# Antibody Fv variants against a bacterial MaoC-like domain-containing protein

Target sequence: MKLDLKQLVMYAGASQDFNEIHYNFDVAKKAGFSRPIVHGMLTMALCIKEALKNLNAKPQDIKKVKARFINPILLEEDINFEIKEESPDKKIVIVICKKENGETATECKVELK

Starting Fv: VH: DVQLKQSGPGLVQPSQSLSITCTVSGFSLTEYAVHWVRQSPGKGLEWLGVIFSDGSTNYNAAFISRLTISKDNSKSQVFFKMNSLQANDTGIYYCGRERYFGAITYWGQGTSVTVSS VL: DIQMTQTTSSLSASLGDRVTISCRASQDVDNYLNWYQQKPDGTVKLLIYYAKYLQSGVPSRFSGSGSGTDYSLTISNLEQEDIATYFCQQDDELPETFGGGTKLEIK

Co-folded model of the target and the binder:
């Protein structure tokens, strides 16, 4: 999947995270990126969505979420989500957001009640 | 098959530096974090630090002034360097691959280090 | 830092016994608690992660239990190969910390 500029701007509004590195090309370039980067929390939300789908669960079933932001995701960079681990009782899932080059962008651990 | 093989000197003079290379196979350093742990007679197992897949590090505060962990992803090598060794730094030093979050799933064979006068 | 306490430093048991090794954390570690086996030759293996899940390839006679601050490793039907030192470890926060170990011997 790819995240476009409209989605990053909409997420900035929804989250109230207006760090311009997420939608301003000049700010991103001054920070050393070729284009704006995706909010870490947006990537986390997408990982949670994949975890809930895998567990056939709803957001209110979540006990705890931990995320580790490893590598930044550039605007319109191709990413995918992989279920790397699932506990035998299906209460814990590890979702990895991967970049097309094979690097891990985000590691997400979702635990159900 | 995941393996972590450790190399480096077993005998170190006081005030010298310890260098250990952990060469990994069966996984990518761009995907997994690598931890360092030592075992000493006086303090048992001590966590020393971690290098994450992006190259960032976190060090135990007791060692931060003299410990550097680095890696070369293309060579599948993690480098451990600790300066100013003293007798109480004698012990067995391990590298280990983290699972996704937390537990150290695979351990190196250990490097026995003796600091002698 | 979170202190991990294994009050029993050494334990002697017979083949076929059920043994339980205890671990206490100085604060709630929310099941971020792991168990390791160190063989006499220095080889270390993960047994149990997240308090209760069995690591792949570990015999089912090993099990983990507990919550909050109090955790246990149970070995049912003790075998000769189980001669080792057992360590608990928390990974809830850095620095990760280990218990002092429990040396298991077969009498």
């Amino acid at each position: 999947m790819k995240l476009d500029l409209k989605q990053l701007v909409m997420y900035a509004g929804a989250s109230q995270d207006f760090n311009e590195i997420h939608y301003n090309f000049d700010v991103a370039k001054k920070a050393g990126f070729s284009r704006p980067i995706v909010h870490g929390m947006l990537t986390m939300a997408l990982c949670i969505k994949e975890a809930l789908k895998n567990l056939n669960a709803k957001p209110q079933d979540i006990k705890k979420v931990k995320a580790r932001f490893i590598n930044p995701i550039l605007l319109e960079e191709d990413i995918n989500f992989e279920i790397k681990e699932e506990s035998p009782d299906k209460k814990i899932v590890i979702v990895i957001c991967k970049k097309e080059n094979g690097e891990t962008a985000t590691e997400c651990k979702v635990e159900l009640k | 098959d995941v393996q972590l093989k450790q190399s480096g000197p077993g005998l170190v003079q006081p005030s010298q530096s310890l260098s250990i290379t952990c060469t990994v196979s069966g996984f990518s350093l761009t995907e997994y974090a690598v931890h360092w742990v030592r075992q000493s007679p006086g303090k048992g197992l001590e966590w020393l630090g971690v290098i994450f897949s992006d190259g960032s590090t976190n060090y135990n505060a007791a060692f931060i002034s003299r410990l550097t962990i680095s890696k070369d992803n293309s060579k599948s090598q993690v480098f451990f360097k600790m300066n100013s060794l003293q007798a109480n730094d004698t012990g067995i030093y391990y590298c280990g691959r983290e699972r996704y979050f937390g537990a150290i799933t695979y351990w190196g064979q250990g490097t026995s280090v003796t600091v002698s006068s | 830092d979170i202190q991990m306490t294994q009050t029993t430093s050494s334990l002697s048991a017979s083949l076929g016994d059920r043994v339980t090794i205890s671990c206490r954390a100085s604060q709630d570690v929310d099941n971020y608690l792991n168990w390791y086996q160190q063989k006499p030759d220095g080889t270390v293996k993960l047994l149990i992660y997240y308090a209760k899940y069995l690591q792949s390839g570990v015999p089912s006679r090993f099990s983990g239990s507990g919550s909050g601050t109090d955790y246990s490793l149970t070995i049912s039907n003790l075998e000769q190969e189980d001669i080792a030192t057992y360590f608990c470890q928390q990974d809830d926060e850095l620095p990760e910390t280990f218990g002092g170990g429990t040396k298991l011997e077969i009498k």

The site on the MaoC-like protein lies mostly on strands. It mixes basic residues (K63, K64, K66, R68, K84, K98, K109), acidic ones (E85, E107, E111) and hydrophobic ones (I92, I94, I96), with loops around I70 and P88 alongside.

All structures and binding effects here are computed, not measured. Numbering is sequential along each chain. Binder residues carry VH or VL, and residues without a chain label belong to the target. Each mutant is built on and compared with the working design, the best one up to that point.

## VH S53->A

VH S53, in CDR-H2, only grazes I70. The alanine variant is predicted to bind about as tightly as the starting Fv, which remains the working design. Alanine makes no lasting contact, so the serine hydroxyl probably contributes little.

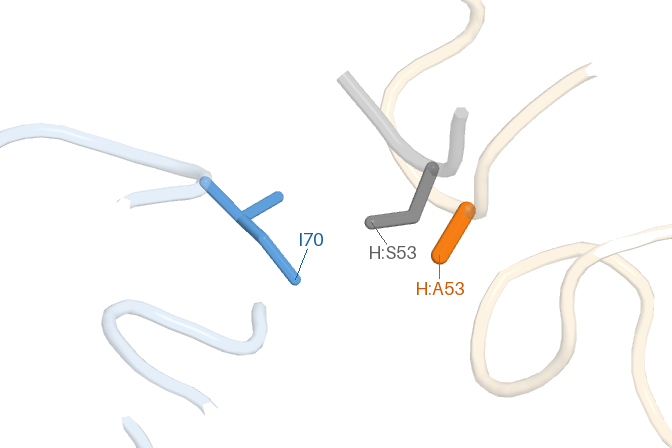
VH S53->A beside target I70, with the old side chain in gray, the new one in orange and target residues in blue. Throughout, dashed lines are the polar contacts of just the one model drawn; some don't hold up in repeat predictions, and the text doesn't count them.

## VL Y53->N

VL Y53, in CDR-L2, lies against S87, P88, D89 and I92 and hydrogen bonds to D89. With asparagine here, predicted binding drops sharply, and the change is discarded. The mutant cannot be placed on the target with confidence, so its contacts are unknown. A small amide may be a poor substitute for a ring spread across this loop.

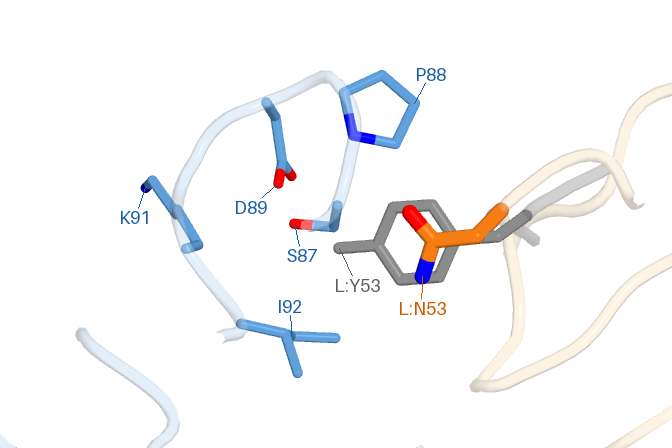
VL Y53->N with target S87, P88, D89, K91 and I92.

## VH F52->G

VH F52, in CDR-H2, rests against R68. If glycine is introduced, binding is expected to weaken, so phenylalanine stays. Glycine has no stable contact with the target. The cost could come from uncovering R68 or from the extra backbone freedom that glycine gives the loop.

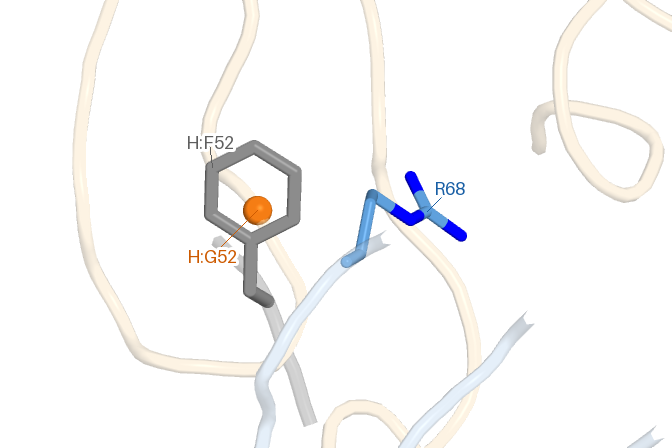
VH F52->G with target R68.

## VL Y32->E

VL Y32, in CDR-L1, sits against K64, K66 and K109. Glutamate here helps predicted binding, and the mutant becomes the working design. VL E32 forms salt bridges with the same lysines. A carboxylate likely suits this positive cluster better than a neutral ring does.

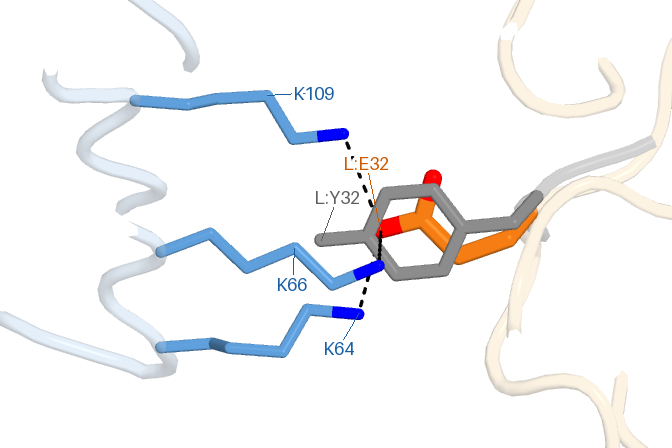
VL Y32->E with target K64, K66 and K109.

## VH F101->W + VL Y49->F

VH F101, in CDR-H3, nestles among K66, A67, R68, I94, E107, C108 and K109, while the framework residue VL Y49 brushes P88. The double mutant is predicted to bind less tightly than the working design and is set aside.

Tryptophan loses I94, E107 and C108, and VL F49 makes no steady contact. VH F52 leaves R68 and VH Y100 leaves E107, although backbone hydrogen bonds to R68 and K66 appear. The larger ring may seat poorly and shift its neighbours, but the two changes are not tested separately.

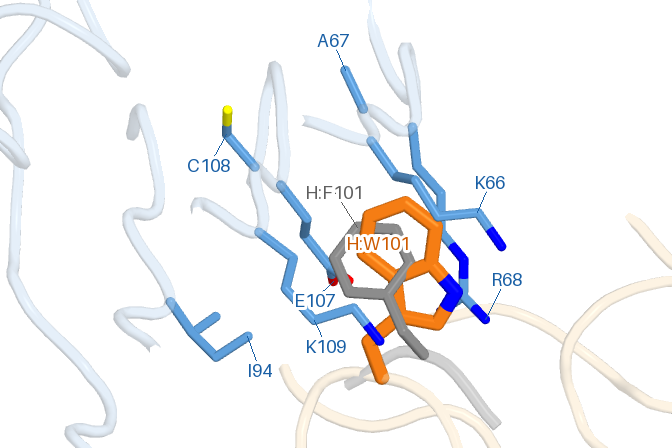
VH F101->W with target K66, A67, R68, I94, E107, C108 and K109.

## VH D54->N

VH D54, in CDR-H2, leans on I70. Given asparagine, computed binding rises, and the change joins the working design. VH N54 keeps the packing and adds a hydrogen bond to the I70 backbone. An amide can donate a hydrogen bond where a carboxylate cannot, which probably explains the gain.

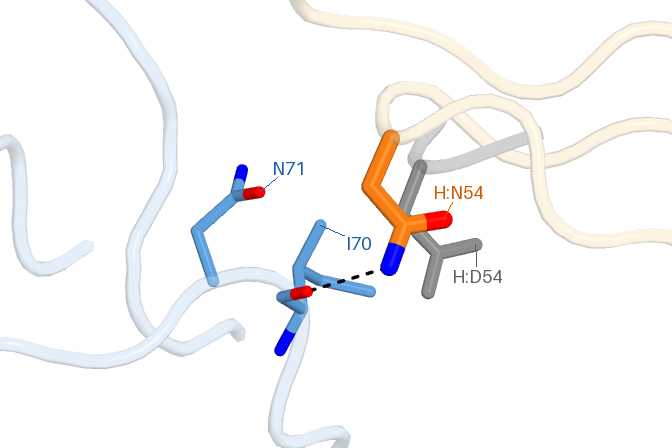
VH D54->N with target I70 and N71.

## VH N54->D + VL D92->Y

VH N54 hydrogen bonds to the I70 backbone, and VL D92, in CDR-L3, only skims K66. If both changes are made, binding is expected to weaken, so neither is kept.

Aspartate still touches I70 but loses the hydrogen bond. VL Y92 stays at the margin of K66, and VL E32 gains packing there. Undoing the previous gain could account for the loss, leaving the tyrosine's own effect unclear.

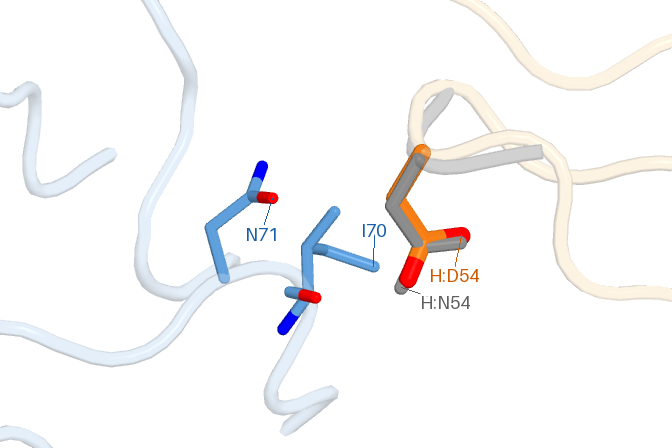
VH N54->D with target I70 and N71.

## VH F52->S

In the current working design, VH F52 makes only glancing contact with R68. Serine neither helps nor hurts predicted binding to any clear extent, and is not adopted. Like glycine, it has no lasting target contact, so losing the ring is not always costly. The earlier drop may reflect glycine's flexibility, or the ring's closer contact in that background.

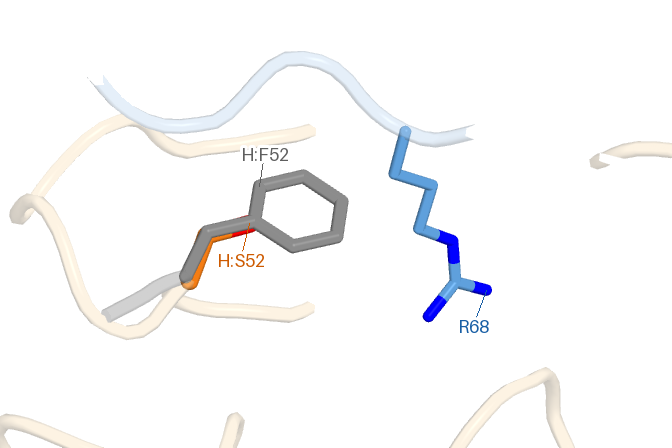
VH F52->S with target R68.

## VL N31->Q

VL N31, in CDR-L1, has no persistent contact with the target. The glutamine variant is predicted to bind about as tightly as the working design, which stands. The longer side chain just reaches K63, probably too lightly to matter. The salt bridge from VH E31 to K98 also disappears, without an evident cost.

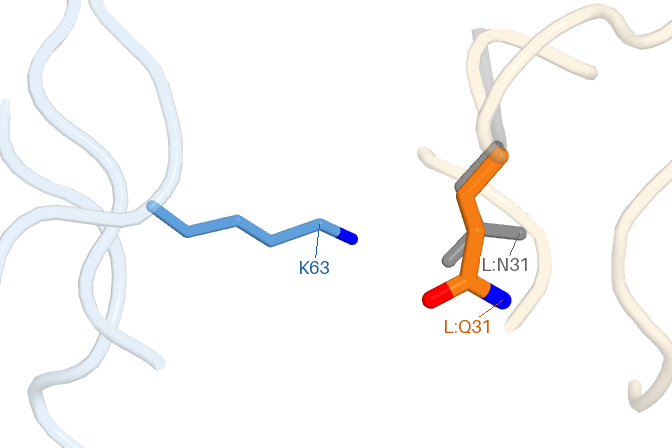
VL N31->Q with target K63.

## VH F101->L + VL Y50->R

VH F101 spans the patch around A67, I94 and C108. VL Y50, in CDR-L2, packs against I92 and E111 and hydrogen bonds to E111. With both changes, computed binding stays level, and the pair is not carried forward.

Leucine gives up K66 and I94 but gains a backbone hydrogen bond to K109. Arginine keeps I92 and pairs with E111, yet brings positive charge close to K63, K64 and K109. Elsewhere, VL D91 gains a backbone hydrogen bond to K66 and VL D92 pairs with K64, while salt bridges to K63, K66 and K98 are lost. Gains and losses may cancel.

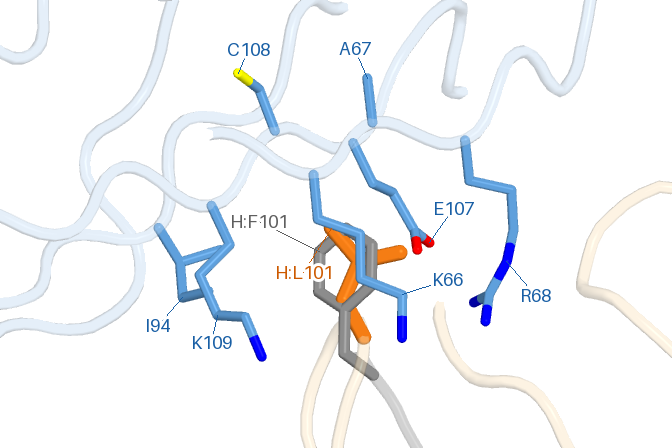
VH F101->L with target K66, A67, R68, I94, E107, C108 and K109.

## VL D92->T

VL D92 lies at the edge of K66. If threonine is introduced, binding is expected to stay about the same, so aspartate remains. Threonine touches K66 just as lightly. Unlike at VL position 32, an acid here seems too peripheral to benefit much from the lysines.

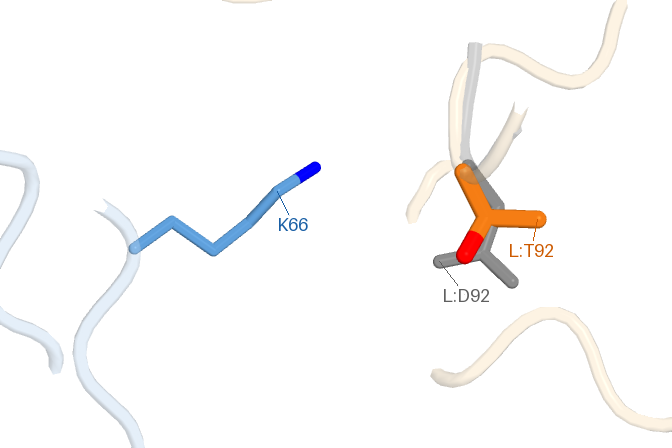
VL D92->T with target K66.

## VH E31->Y + VH N54->L

VH E31, in CDR-H1, forms salt bridges with K84 and K98, and VH N54 hydrogen bonds to the I70 backbone. Together these changes hurt predicted binding badly, and both are dropped.

Tyrosine trades the salt bridges for packing and a hydrogen bond at the backbone of target G102. Leucine touches I70 but has no side-chain donor. Losing polar anchors in two loops probably outweighs the new contact, though each change's share is unknown.

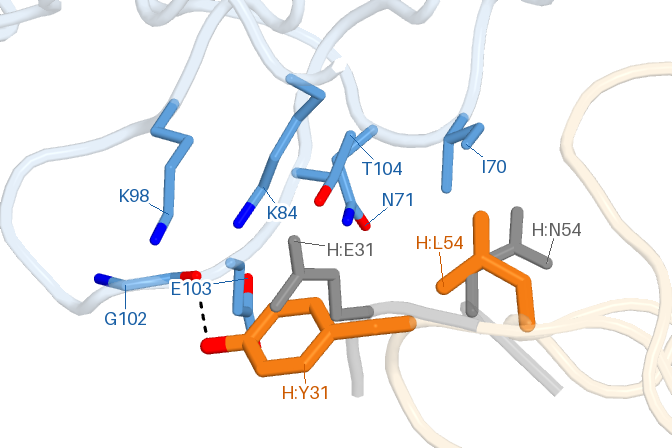
VH E31->Y + VH N54->L with target I70, N71, K84, K98, G102, E103 and T104.

## VL Y53->R

VL Y53 covers S87, P88, D89 and I92, with a hydrogen bond to D89. The arginine variant is predicted to bind less tightly than the working design, so tyrosine stays.

Arginine keeps I92 and pairs with D89, but loses S87 and P88. VL K52 loses its own salt bridge to D89, as does VL D30 with K63. The new ion pair thus appears to replace an existing one while sacrificing the ring's packing.

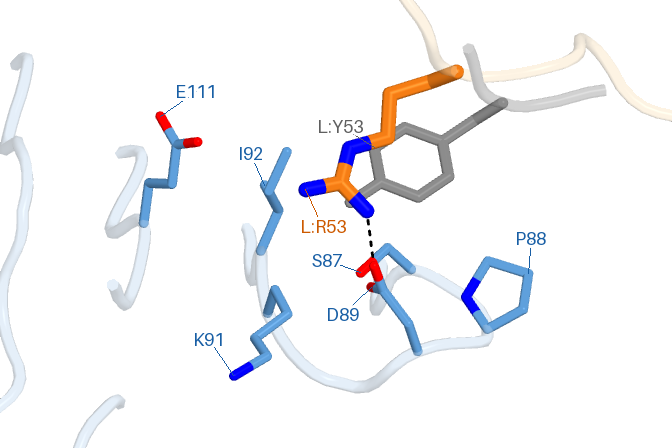
VL Y53->R with target S87, P88, D89, K91, I92 and E111.

## VL Y50->D

VL Y50 contacts I92 and hydrogen bonds to E111. Given aspartate, modelled binding holds roughly level, and the working design is unchanged. VL D50 still touches I92 and exchanges E111 for a salt bridge with K109. With both charges nearby, this position can apparently swap partners at little cost.

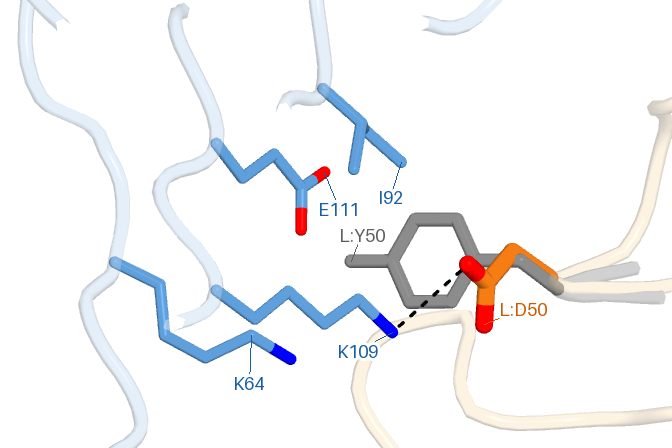
VL Y50->D with target K64, I92, K109 and E111.

## VL Y53->G

VL Y53 lies along the loop from S87 to D89 and reaches I92. If glycine is introduced, binding is expected to weaken, and the change is not kept.

Glycine makes no steady contact, and VL K52 again loses D89. Every replacement tried points to the value of the tyrosine's broad contact, although the contacts do not explain why asparagine fares worse than glycine.

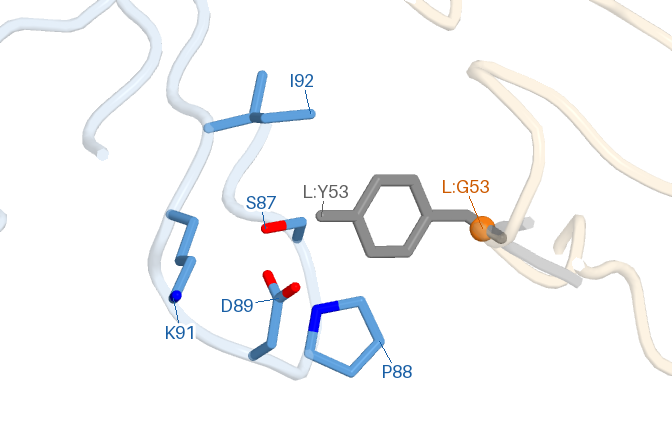
VL Y53->G with target S87, P88, D89, K91 and I92.

## VH A33->H + VH F101->L

VH A33, in CDR-H1, has no stable target contact, while VH F101 occupies the patch between K66, R68, I94 and K109. The combination helps predicted binding and becomes the working design.

Histidine hydrogen bonds to R68 and E107 and packs against I70 and E107. Leucine holds A67, R68, E107, C108 and K109, again with a backbone hydrogen bond to K109. VL D91 gains one to K66, while the salt bridges from VL D30 to K63 and VL K52 to D89 are lost. Histidine, which can both donate and accept hydrogen bonds, plausibly suits the opposite charges of R68 and E107. Neither change is tested alone, so the credit belongs to the pair.

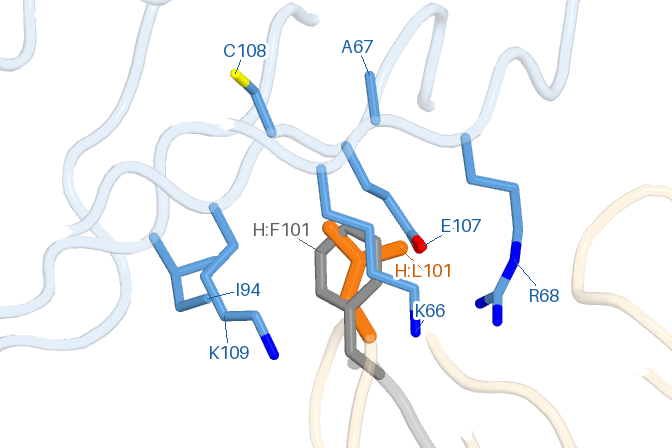
VH F101->L with target K66, A67, R68, I94, E107, C108 and K109.

## VH L101->K

VH L101 packs against A67, R68, E107, C108 and K109. The lysine variant is predicted to bind less tightly than the working design, so leucine is retained.

Lysine only grazes K109, and VH H33 loses its packing on I70 and E107. New hydrogen bonds from VL Y50 to K64 and from the VL D92 backbone to K66 do not seem to compensate. A positive charge is probably unwelcome in a snug site flanked by R68 and K109.

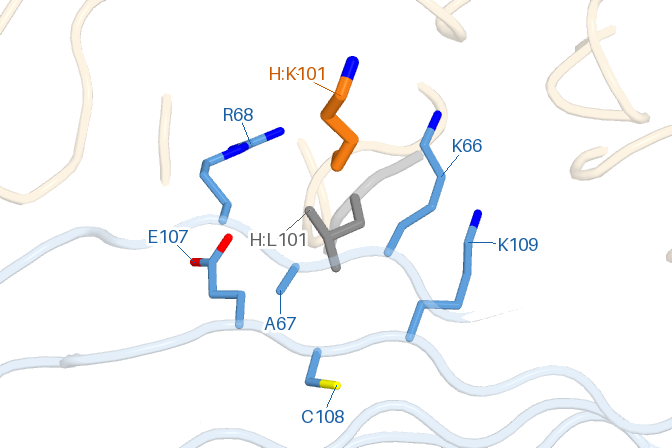
VH L101->K with target K66, A67, R68, E107, C108 and K109.

## VL Y50->W

VL Y50 rests on I92 and hydrogen bonds to E111. With tryptophan, computed binding stays about level, and tyrosine remains. The larger ring reaches I92, I94 and K109 but gives up E111, and VH L101 loses its backbone hydrogen bond to K109. Extra packing probably just offsets the lost polar contacts.

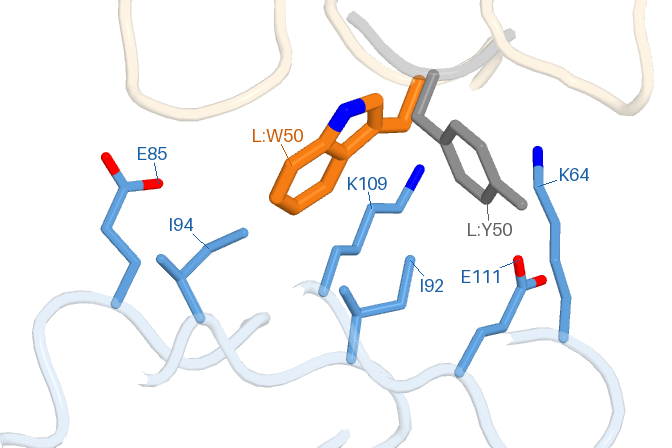
VL Y50->W with target K64, E85, I92, I94, K109 and E111.

## Final design and what the target wants

The best design carries VH A33->H + VH D54->N + VH F101->L + VL Y32->E. It is predicted to bind far better than the starting Fv, with a confidently modelled interface.

Final Fv: VH: DVQLKQSGPGLVQPSQSLSITCTVSGFSLTEYHVHWVRQSPGKGLEWLGVIFSNGSTNYNAAFISRLTISKDNSKSQVFFKMNSLQANDTGIYYCGRERYLGAITYWGQGTSVTVSS VL: DIQMTQTTSSLSASLGDRVTISCRASQDVDNELNWYQQKPDGTVKLLIYYAKYLQSGVPSRFSGSGSGTDYSLTISNLEQEDIATYFCQQDDELPETFGGGTKLEIK

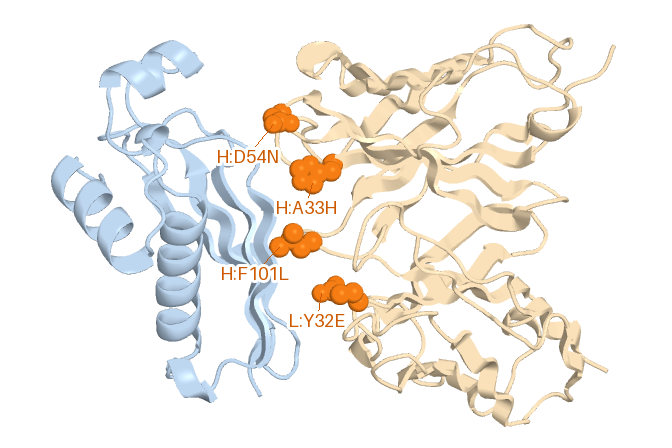
The whole final complex, with the target in pale blue, the binder in pale orange and side chains that differ from the start as orange spheres.

The predictions favor an acid at VL 32, facing K64, K66 and K109, and tyrosine at VL 53, across the P88 loop. They also favor an asparagine donor at VH 54 for the I70 backbone. At VH 101 they favor a moderately sized hydrophobic side chain, best as leucine together with VH H33 against R68 and E107.

VH E31 is worth keeping for K84 and K98, though it is only changed as part of a pair. VH Y100 packs on I94 and I96, and VH E98 and VH R99 pair with R68 and E85, but none of these is varied. VH 53, VL 31, VL 50 and VL 92 tolerate the single changes tried without a predicted gain.

The predictions argue against asparagine, arginine or glycine at VL 53, glycine at VH 52, and lysine or possibly tryptophan at VH 101. They also caution against removing the polar contacts of VH E31 and VH N54 together.